A phenylalanine near the C-terminus of the target, a sigma-70 family RNA polymerase sigma factor or one domain of it, lies against both CDR1 and CDR2 of the starting nanobody. All structures and binding changes here are computational predictions, with nothing measured at the bench.

Target sequence: MGNKRMNISDFTKSEIEVLESECNFTPDENELFLLRAQNFTLEQSAERMNISSKTAYRINIKIKNKIRKVIFKSCP

Starting nanobody: QVQLVEYGGGSVQAGGYLRLSCVASGSTISNYVMGWYRQAPGKERELVASIFSPSITEYADSVKGRFTISRDNAKNTVYLQMNSLKPEDTAVYYCAAYLLGRGRKYYWGQGTQVTVSS

Folding the sequences together gives this model.
Amino acid sequence: MGNKRMNISDFTKSEIEVLESECNFTPDENELFLLRAQNFTLEQSAERMNISSKTAYRINIKIKNKIRKVIFKSCP
Amino acid sequence: QVQLVEYGGGSVQAGGYLRLSCVASGSTISNYVMGWYRQAPGKERELVASIFSPSITEYADSVKGRFTISRDNAKNTVYLQMNSLKPEDTAVYYCAAYLLGRGRKYYWGQGTQVTVSS
Repeated sequence: MGNKRMNISDFTKSEIEVLESECNFTPDENELFLLRAQNFTLEQSAERMNISSKTAYRINIKIKNKIRKVIFKSCP
Repeated sequence: QVQLVEYGGGSVQAGGYLRLSCVASGSTISNYVMGWYRQAPGKERELVASIFSPSITEYADSVKGRFTISRDNAKNTVYLQMNSLKPEDTAVYYCAAYLLGRGRKYYWGQGTQVTVSS
């Protein structure tokens, strides 16, 4: 049973820019996305954003879903 | 700009395995989304598996747990390990590549036949 999760810090700068422009992030999603891209942990990000860990977790799931849709959305 | 060639197709009995390779030339594939698609006679081409990075992959429900996509950027190659093959997996398998961004251009291989007999 795989627990391998998307690692946002692995994206290049140009990939971050494409994802920012195409994912239609809400302000909270964009803030969390950029912190995660800078290798802040989810807990560190929650503290910086003044939100609960539970809220950060839910936002992180939404971010990853939006990223997957952009990466894999095209079907020939 | 990117040229893709598939290898590893063939005939195998149900329950068997095959490993497909897709070798790219003309450009490195490290920044590309790579995928395997398949088309059986009379059916539309469908996604089988796709990979952006080792942690960012996608699979068709019909192949989850049986097929594994991977890439070796040093060899400019993407792989599809196909285990527990079924007659329903019989198709021409195509490798594809594209970059993220607006106006995505797909590059396609010419395909390799996989035939699974019962």

Numbering is sequential along each chain, not by an antibody scheme. That phenylalanine, target Phe72, forms a hydrophobic patch with Met6, Phe11 and Ile71, bordered by Glu15, Glu22 and Arg68. Each variant is built on the current lead, initially the starting nanobody.

The first variant changes serine 53 to arginine in CDR2 and glycine 101 to threonine in CDR3. The serine has no steady partner, and the glycine grazes target Val18 and Glu22. Once both are in the sequence, predicted affinity is higher, and this becomes the current lead. Arg53 forms a salt bridge with target Glu15, while Thr101 only brushes Val18. The charge pair is the likelier cause, though neither substitution is tested alone.

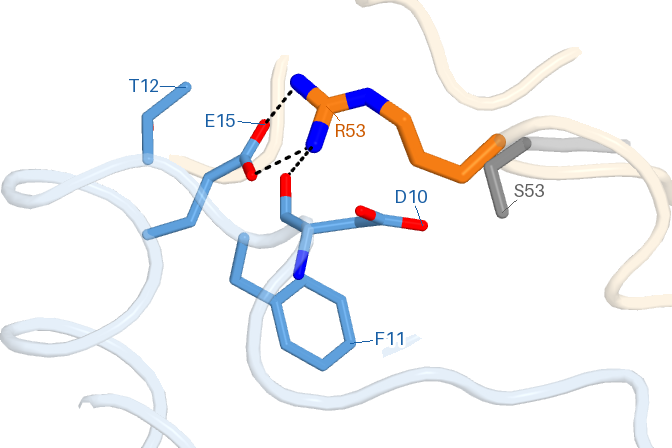
Serine 53 to arginine, with the old side chain gray, the new one orange, and target Asp10, Phe11, Thr12 and Glu15 blue. In every panel, a dashed line is a polar contact in that particular model; the text counts only contacts that most of the models share.

Next come phenylalanine 52 to isoleucine and leucine 100 to glutamate. Phe52 rests on target Phe11 and Ile71, and Leu100 on target Glu15, Val18, Leu19 and Ile71. Predicted affinity stands far below that of the current lead. Ile52 trades target Phe11 for Phe72, and Glu100 sits near target Glu15, where repulsion probably contributes.

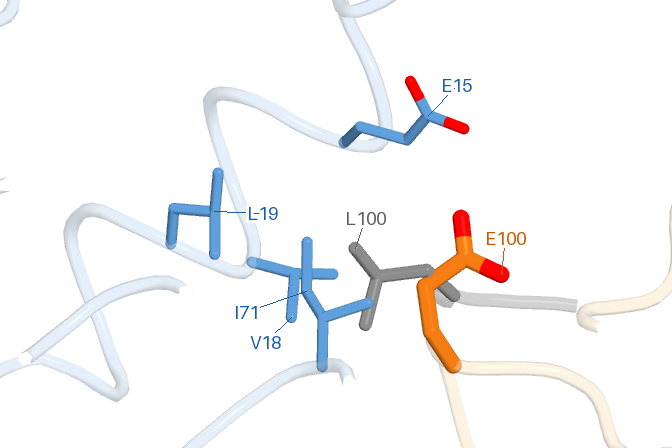
Leucine 100 to glutamate, with target Glu15, Val18, Leu19 and Ile71.

Phenylalanine 52 to lysine is paired with arginine 104 to tyrosine. Phe52 covers the hydrophobic patch, while Arg104 bonds to target Glu22 and Ser74. Compared with the current lead, the pair produces much looser predicted binding. No reliable pose emerges, so contacts cannot explain the loss.

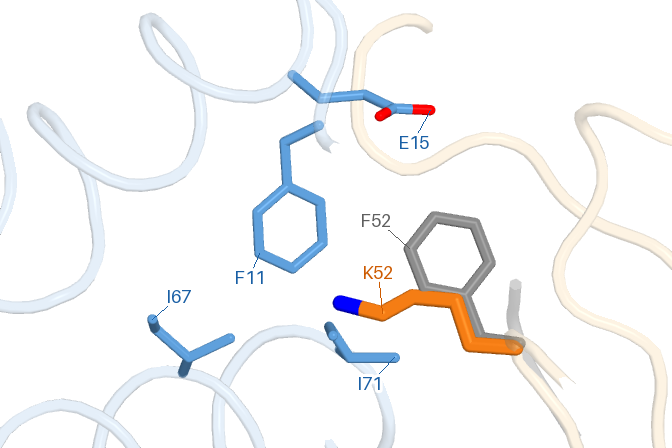
Phenylalanine 52 to lysine, laid onto the earlier pose, with target Phe11, Glu15, Ile67 and Ile71.

Tyrosine 98 to leucine replaces a CDR3 residue that hydrogen-bonds to the backbone of target Ile71. With it in place, expected affinity is lower. Leu98 hardly reaches that residue and has no hydroxyl, suggesting that the bond matters.

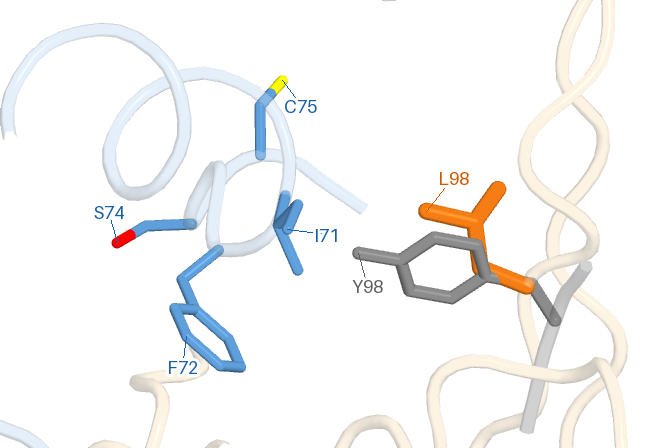
Tyrosine 98 to leucine, with target Ile71, Phe72, Ser74 and Cys75.

Leucine 100 to tyrosine enlarges the side chain lying against target Glu15, Val18, Leu19 and Ile71. Modelled affinity stands far below the current lead's. Tyr100 leaves target Glu15 but adds Val70 and a hydrogen bond to Glu22. These contacts do not account for the drop.

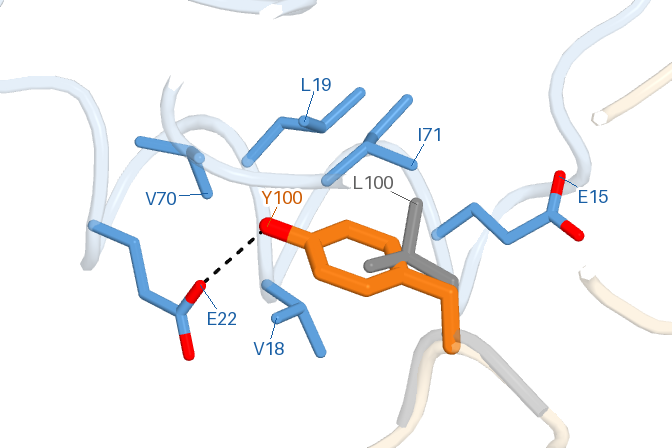
Leucine 100 to tyrosine, with target Glu15, Val18, Leu19, Glu22, Val70 and Ile71.

Another variant combines phenylalanine 52 to arginine, arginine 104 to proline and tyrosine 106 to leucine. The old residues meet, respectively, the target's hydrophobic patch, its Glu22 and Ser74, and its tail from Ser74 to Pro76. The combination produces far looser computed binding than the current lead. The pose is too uncertain to assign a cause.

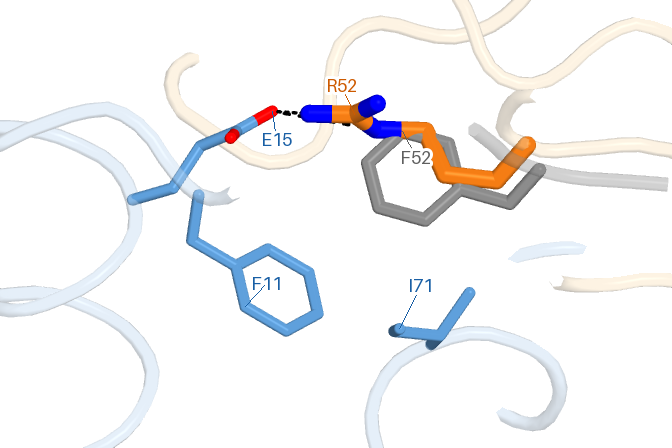
Phenylalanine 52 to arginine, with target Phe11, Glu15 and Ile71.

Phenylalanine 52 to leucine comes with threonine 101 to glycine and arginine 102 to lysine. Phe52 touches target Phe11 and Ile71, and the other two skim target Val18. Once these are in, predicted affinity is higher, making this the current lead. Leu52 keeps target Phe11, while Gly101 and Lys102 touch only lightly. Binder framework residues Tyr37 and Leu47 gain a hydrogen bond to the target Lys73 backbone and packing on Ser74, respectively. The nanobody may seat better overall, but no single substitution can take the credit.

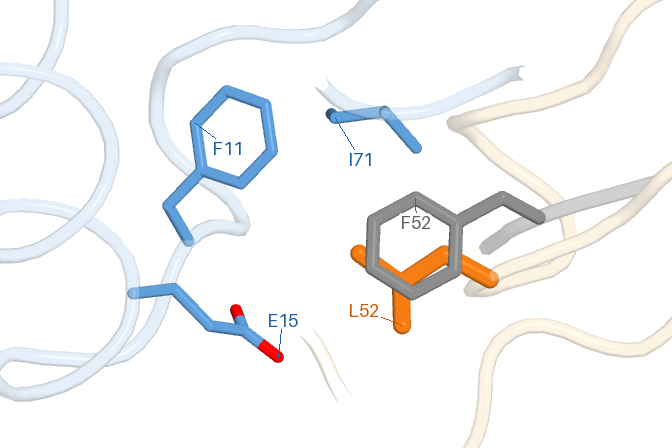
Phenylalanine 52 to leucine, with target Phe11, Glu15 and Ile71.

Glycine 101 to aspartate adds charge where the binder grazes target Val18 and Glu22. Predicted affinity stands below that of the current lead. Asp101 remains peripheral, and some CDR2 hydrogen bonds to the target's N-terminal loop disappear. An acid near target Glu22 may be unfavorable.

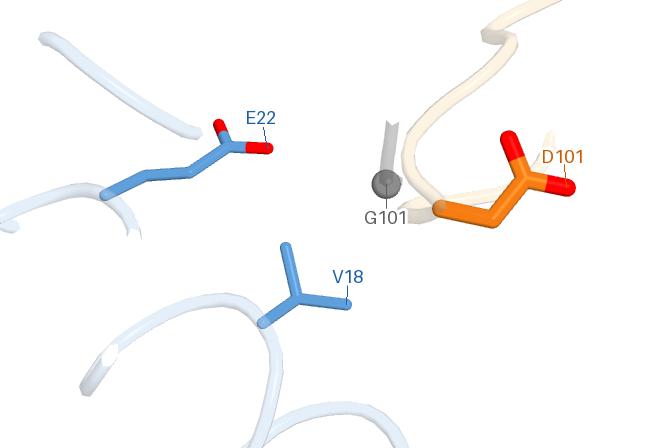
Glycine 101 to aspartate, with target Val18 and Glu22.

Valine 33 to threonine, in CDR1, joins isoleucine 56 to valine and leucine 100 to isoleucine. Val33 touches target Ile71 and Phe72; Ile56, target Met6, Asp10, Phe11 and Phe72; and Leu100, target Glu15 and Ile71. Together they produce much looser modelled binding. Thr33 loses target Ile71 and Val56 loses target Met6 and Asp10, although Ile100 adds target Val18. Thinner coverage of the patch is a plausible cause.

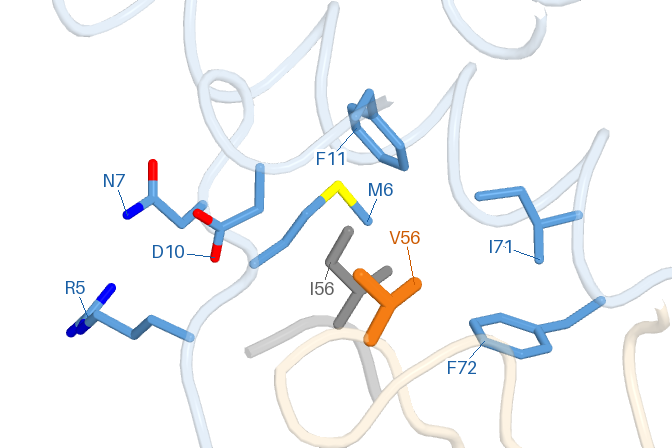
Isoleucine 56 to valine, with target Arg5, Met6, Asn7, Asp10, Phe11, Ile71 and Phe72.

Serine 55 to isoleucine, leucine 99 to serine and tyrosine 106 to leucine follow. Ser55 pairs backbones with target Met6 and Asn7 and hydrogen-bonds to Asp10, Leu99 has no steady contact, and Tyr106 lies on target Lys73 and Pro76. With all three in, expected affinity is far lower. The pose shifts, taking Ile55 to target Asn3 and Arg5 and Leu106 to target Cys75, while Ser99 stays unengaged. Losing the serine's bonds may contribute.

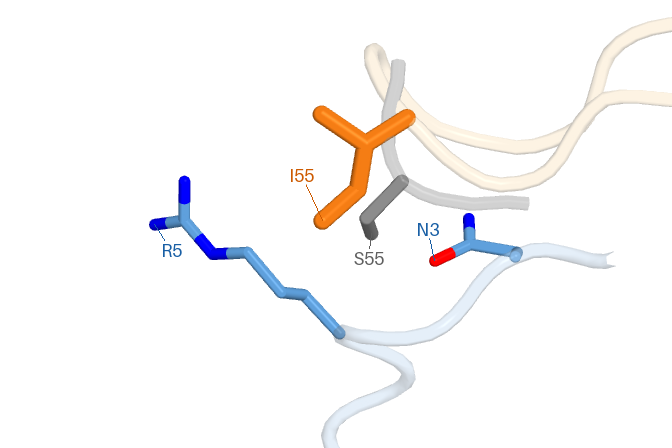
Serine 55 to isoleucine, the old binder laid onto the new pose, with target Asn3 and Arg5.

Tyrosine 106 to leucine now appears alone, removing the ring from target Lys73 and Pro76. Computed affinity stands far below the current lead's. Leu106 retains only target Pro76, and binder Tyr37 and Leu47 lose their holds on target Lys73 and Ser74. A disturbed fit at the tail could also explain part of the loss in both earlier variants carrying Leu106.

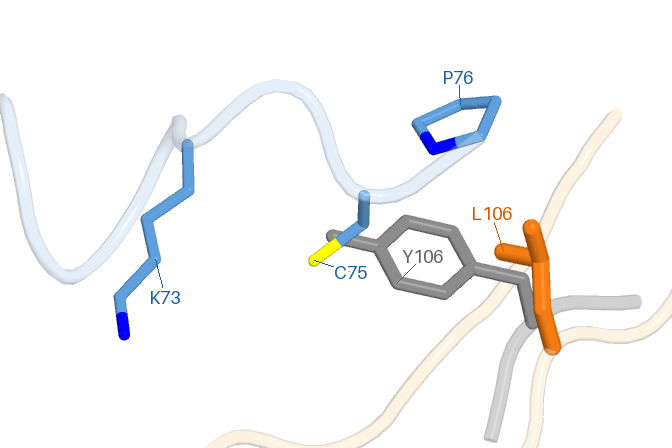
Tyrosine 106 to leucine, with target Lys73, Cys75 and Pro76.

Glutamate 58 to tyrosine accompanies tyrosine 59 to lysine and tyrosine 98 to tryptophan. Glu58 forms a salt bridge with target Arg68 and touches Phe72, Tyr59 meets target Asn3 and Lys4, and Tyr98 bonds to the target backbone at Ile71 and Lys73. The set produces far looser predicted binding. Tyr58 keeps both neighbors without the charge pair, Lys59 bonds to target Asn3, and Trp98 loses the bond to target Lys73. The lost polar links probably outweigh the new ones.

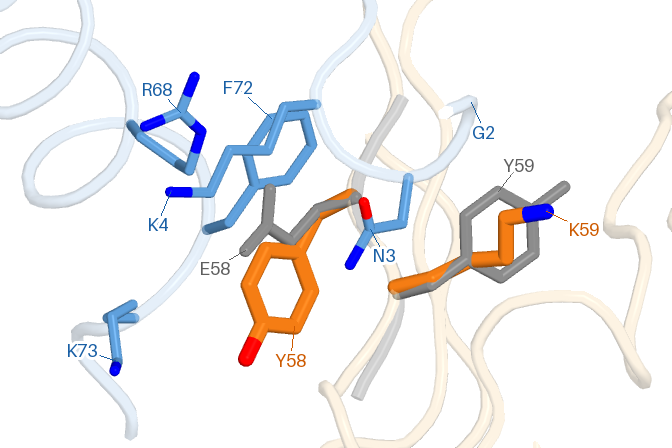
Glutamate 58 to tyrosine and tyrosine 59 to lysine, with target Gly2, Asn3, Lys4, Arg68, Phe72 and Lys73.

Serine 55 to aspartate alters the residue bonded to target Met6, Asn7 and Asp10. Once it is in, modelled affinity is lower. Asp55 bonds only to the target Asn7 backbone. A carboxylate cannot donate a hydrogen bond to target Asp10 as a hydroxyl can, and probably repels it.

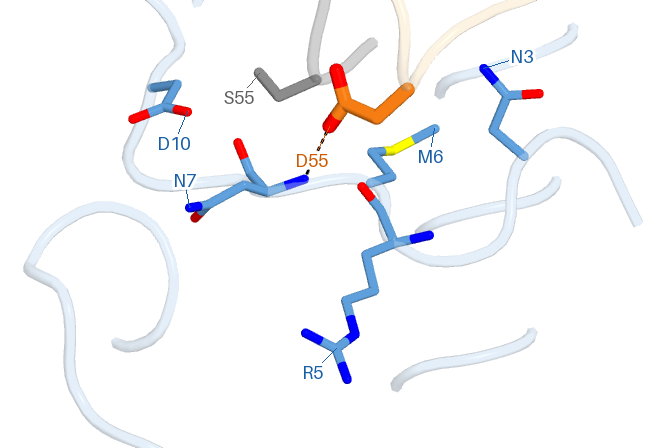
Serine 55 to aspartate, with target Asn3, Arg5, Met6, Asn7 and Asp10.

Arginine 53 to valine is tried with isoleucine 56 to methionine. Arg53 holds target Glu15 and the Asp10 backbone, while Ile56 sits in the hydrophobic patch. Predicted affinity stands far below that of the current lead. Valine cannot keep the salt bridge, but without a dependable pose that explanation is tentative.

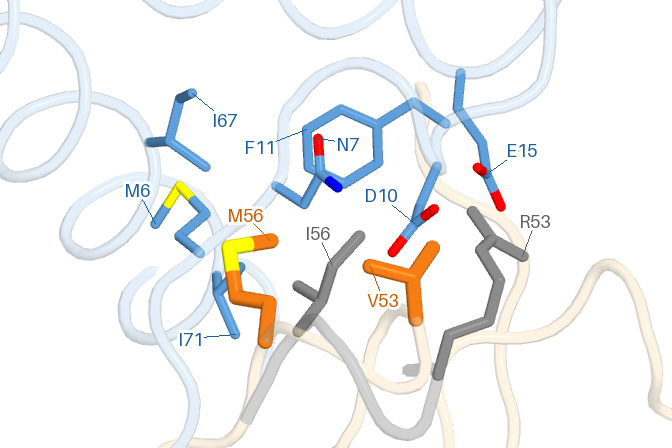
Isoleucine 56 to methionine and arginine 53 to valine, with target Met6, Asn7, Asp10, Phe11, Glu15, Ile67 and Ile71.

Valine 33 to leucine lengthens a side chain resting on target Ile71 and Phe72. Against the current lead, it produces looser computed binding. Leu33 keeps both partners, but the pose moves and binder Leu52 leaves target Phe11. The extra bulk seems to displace the nanobody.

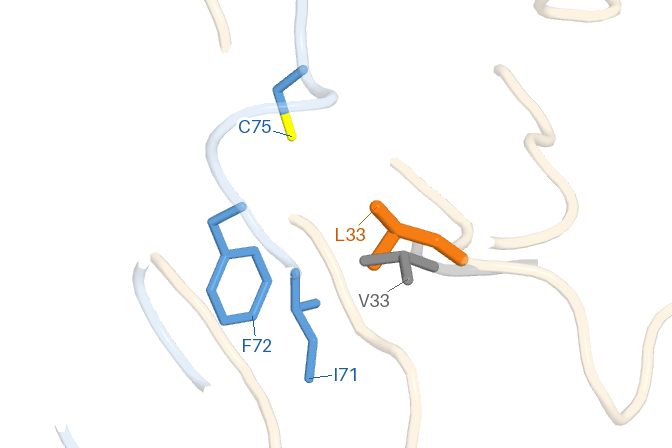
Valine 33 to leucine, with target Ile71, Phe72 and Cys75.

Tyrosine 106 to alanine trims the residue on target Lys73 and Pro76 to a methyl side chain. Once it is in, predicted affinity is higher, and the variant becomes the current lead. Ala106 still touches target Pro76, which binder Tyr98 now reaches too, and binder Tyr37 gains target Ser74. Alanine may let the tail settle against these tyrosines, whereas branched leucine offers neither that room nor the original flat ring.

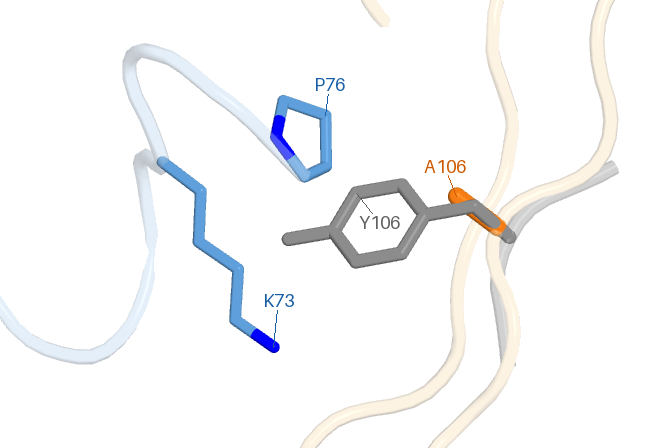
Tyrosine 106 to alanine, with target Lys73 and Pro76.

Serine 50 to aspartate, isoleucine 51 to methionine and tyrosine 98 to histidine come together. Ser50 touches target Phe72, Ile51 grazes it, and Tyr98 engages target Ile71, Lys73 and Pro76. Expected affinity stands far below the current lead's. Asp50 and Met51 keep similar contacts, but His98 meets only target Cys75. Both the lost backbone hydrogen bonds and a charge against target Phe72 could be costly.

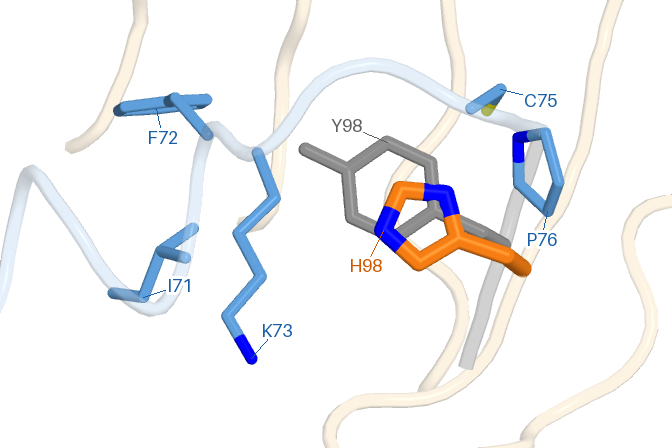
Tyrosine 98 to histidine, with target Ile71, Phe72, Lys73, Cys75 and Pro76.

Isoleucine 56 to valine returns with tyrosine 59 to leucine and leucine 100 to asparagine. Ile56 and Leu100 cover the patch, and Tyr59 lies along target Gly2 to Lys4. These substitutions produce much looser predicted binding. Val56 keeps only target Phe72, Leu59 disengages, and Asn100 skims target Val70 and Ile71, pointing to a general loss of packing.

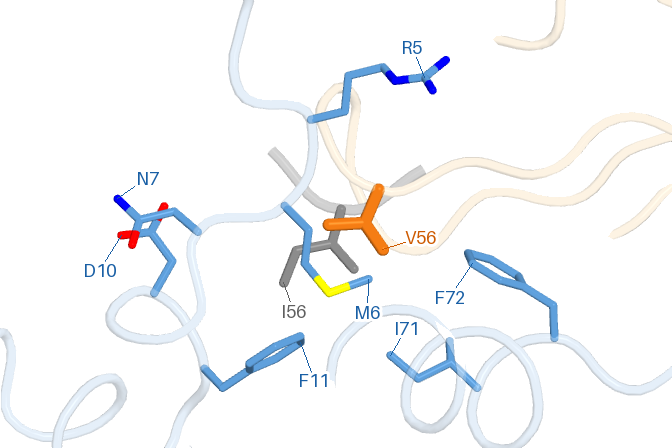
Isoleucine 56 to valine, with target Arg5, Met6, Asn7, Asp10, Phe11, Ile71 and Phe72.

Arginine 53 to histidine joins threonine 57 to isoleucine and tyrosine 59 to glutamate. Arg53 bonds to target Asp10 and Glu15, Thr57 to target Asn3, Arg5 and Arg68, and Tyr59 lines the target's N-terminus. With these in, modelled affinity is lower. His53 hydrogen-bonds to target Glu15, Ile57 keeps only its backbone pairing with target Arg5, and Glu59 bonds to target Asn3. Losing the salt bridge and the threonine hydroxyl likely contributes.

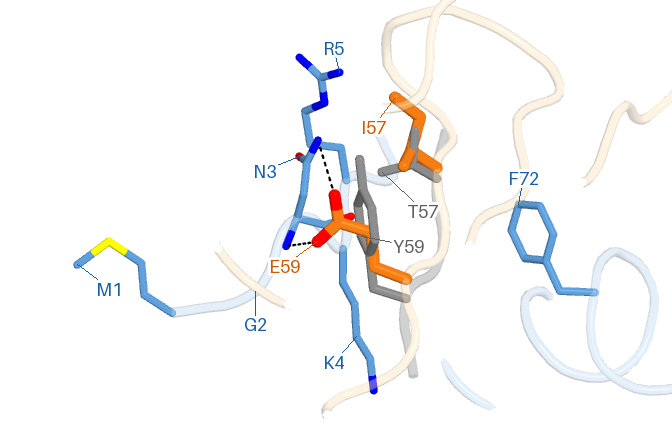
Threonine 57 to isoleucine and tyrosine 59 to glutamate, with target Met1 through Arg5 and Phe72.

The best design carries phenylalanine 52 to leucine, serine 53 to arginine, arginine 102 to lysine and tyrosine 106 to alanine. Its interface is confidently modelled, and its predicted binding is far tighter than the starting nanobody's.

Final sequence: QVQLVEYGGGSVQAGGYLRLSCVASGSTISNYVMGWYRQAPGKERELVASILRPSITEYADSVKGRFTISRDNAKNTVYLQMNSLKPEDTAVYYCAAYLLGKGRKAYWGQGTQVTVSS

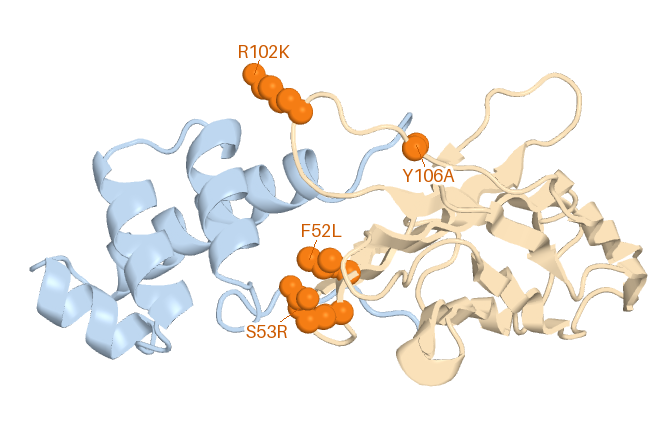
The final complex, with the target pale blue, the binder pale orange and side chains that differ from the start as orange spheres.

Against this target, the predictions favor closely fitted aliphatic side chains over the hydrophobic patch: binder Val33, Leu52, Ile56 and Leu100. At its rim they favor opposite charges, with binder Arg53 facing target Glu15 and binder Glu58 facing target Arg68. The target's terminal loops offer backbone hydrogen bonds, taken up by binder Ser55 and Thr57 at the N-terminal end, with Tyr59 packing alongside, and by binder Tyr37 and Tyr98 at the tail. At binder position 106, alanine fares better than tyrosine, and leucine far worse. Support for positions 52, 53 and 56 to 59 comes from combined substitutions, and for Tyr37 from contacts alone.

The predictions disfavor acids near target Asp10, Glu15 or Glu22. In the binder they also disfavor extra bulk at 33 or 100 and replacing Tyr98, and, less certainly, a positive charge at 52 or a shorter side chain at 56.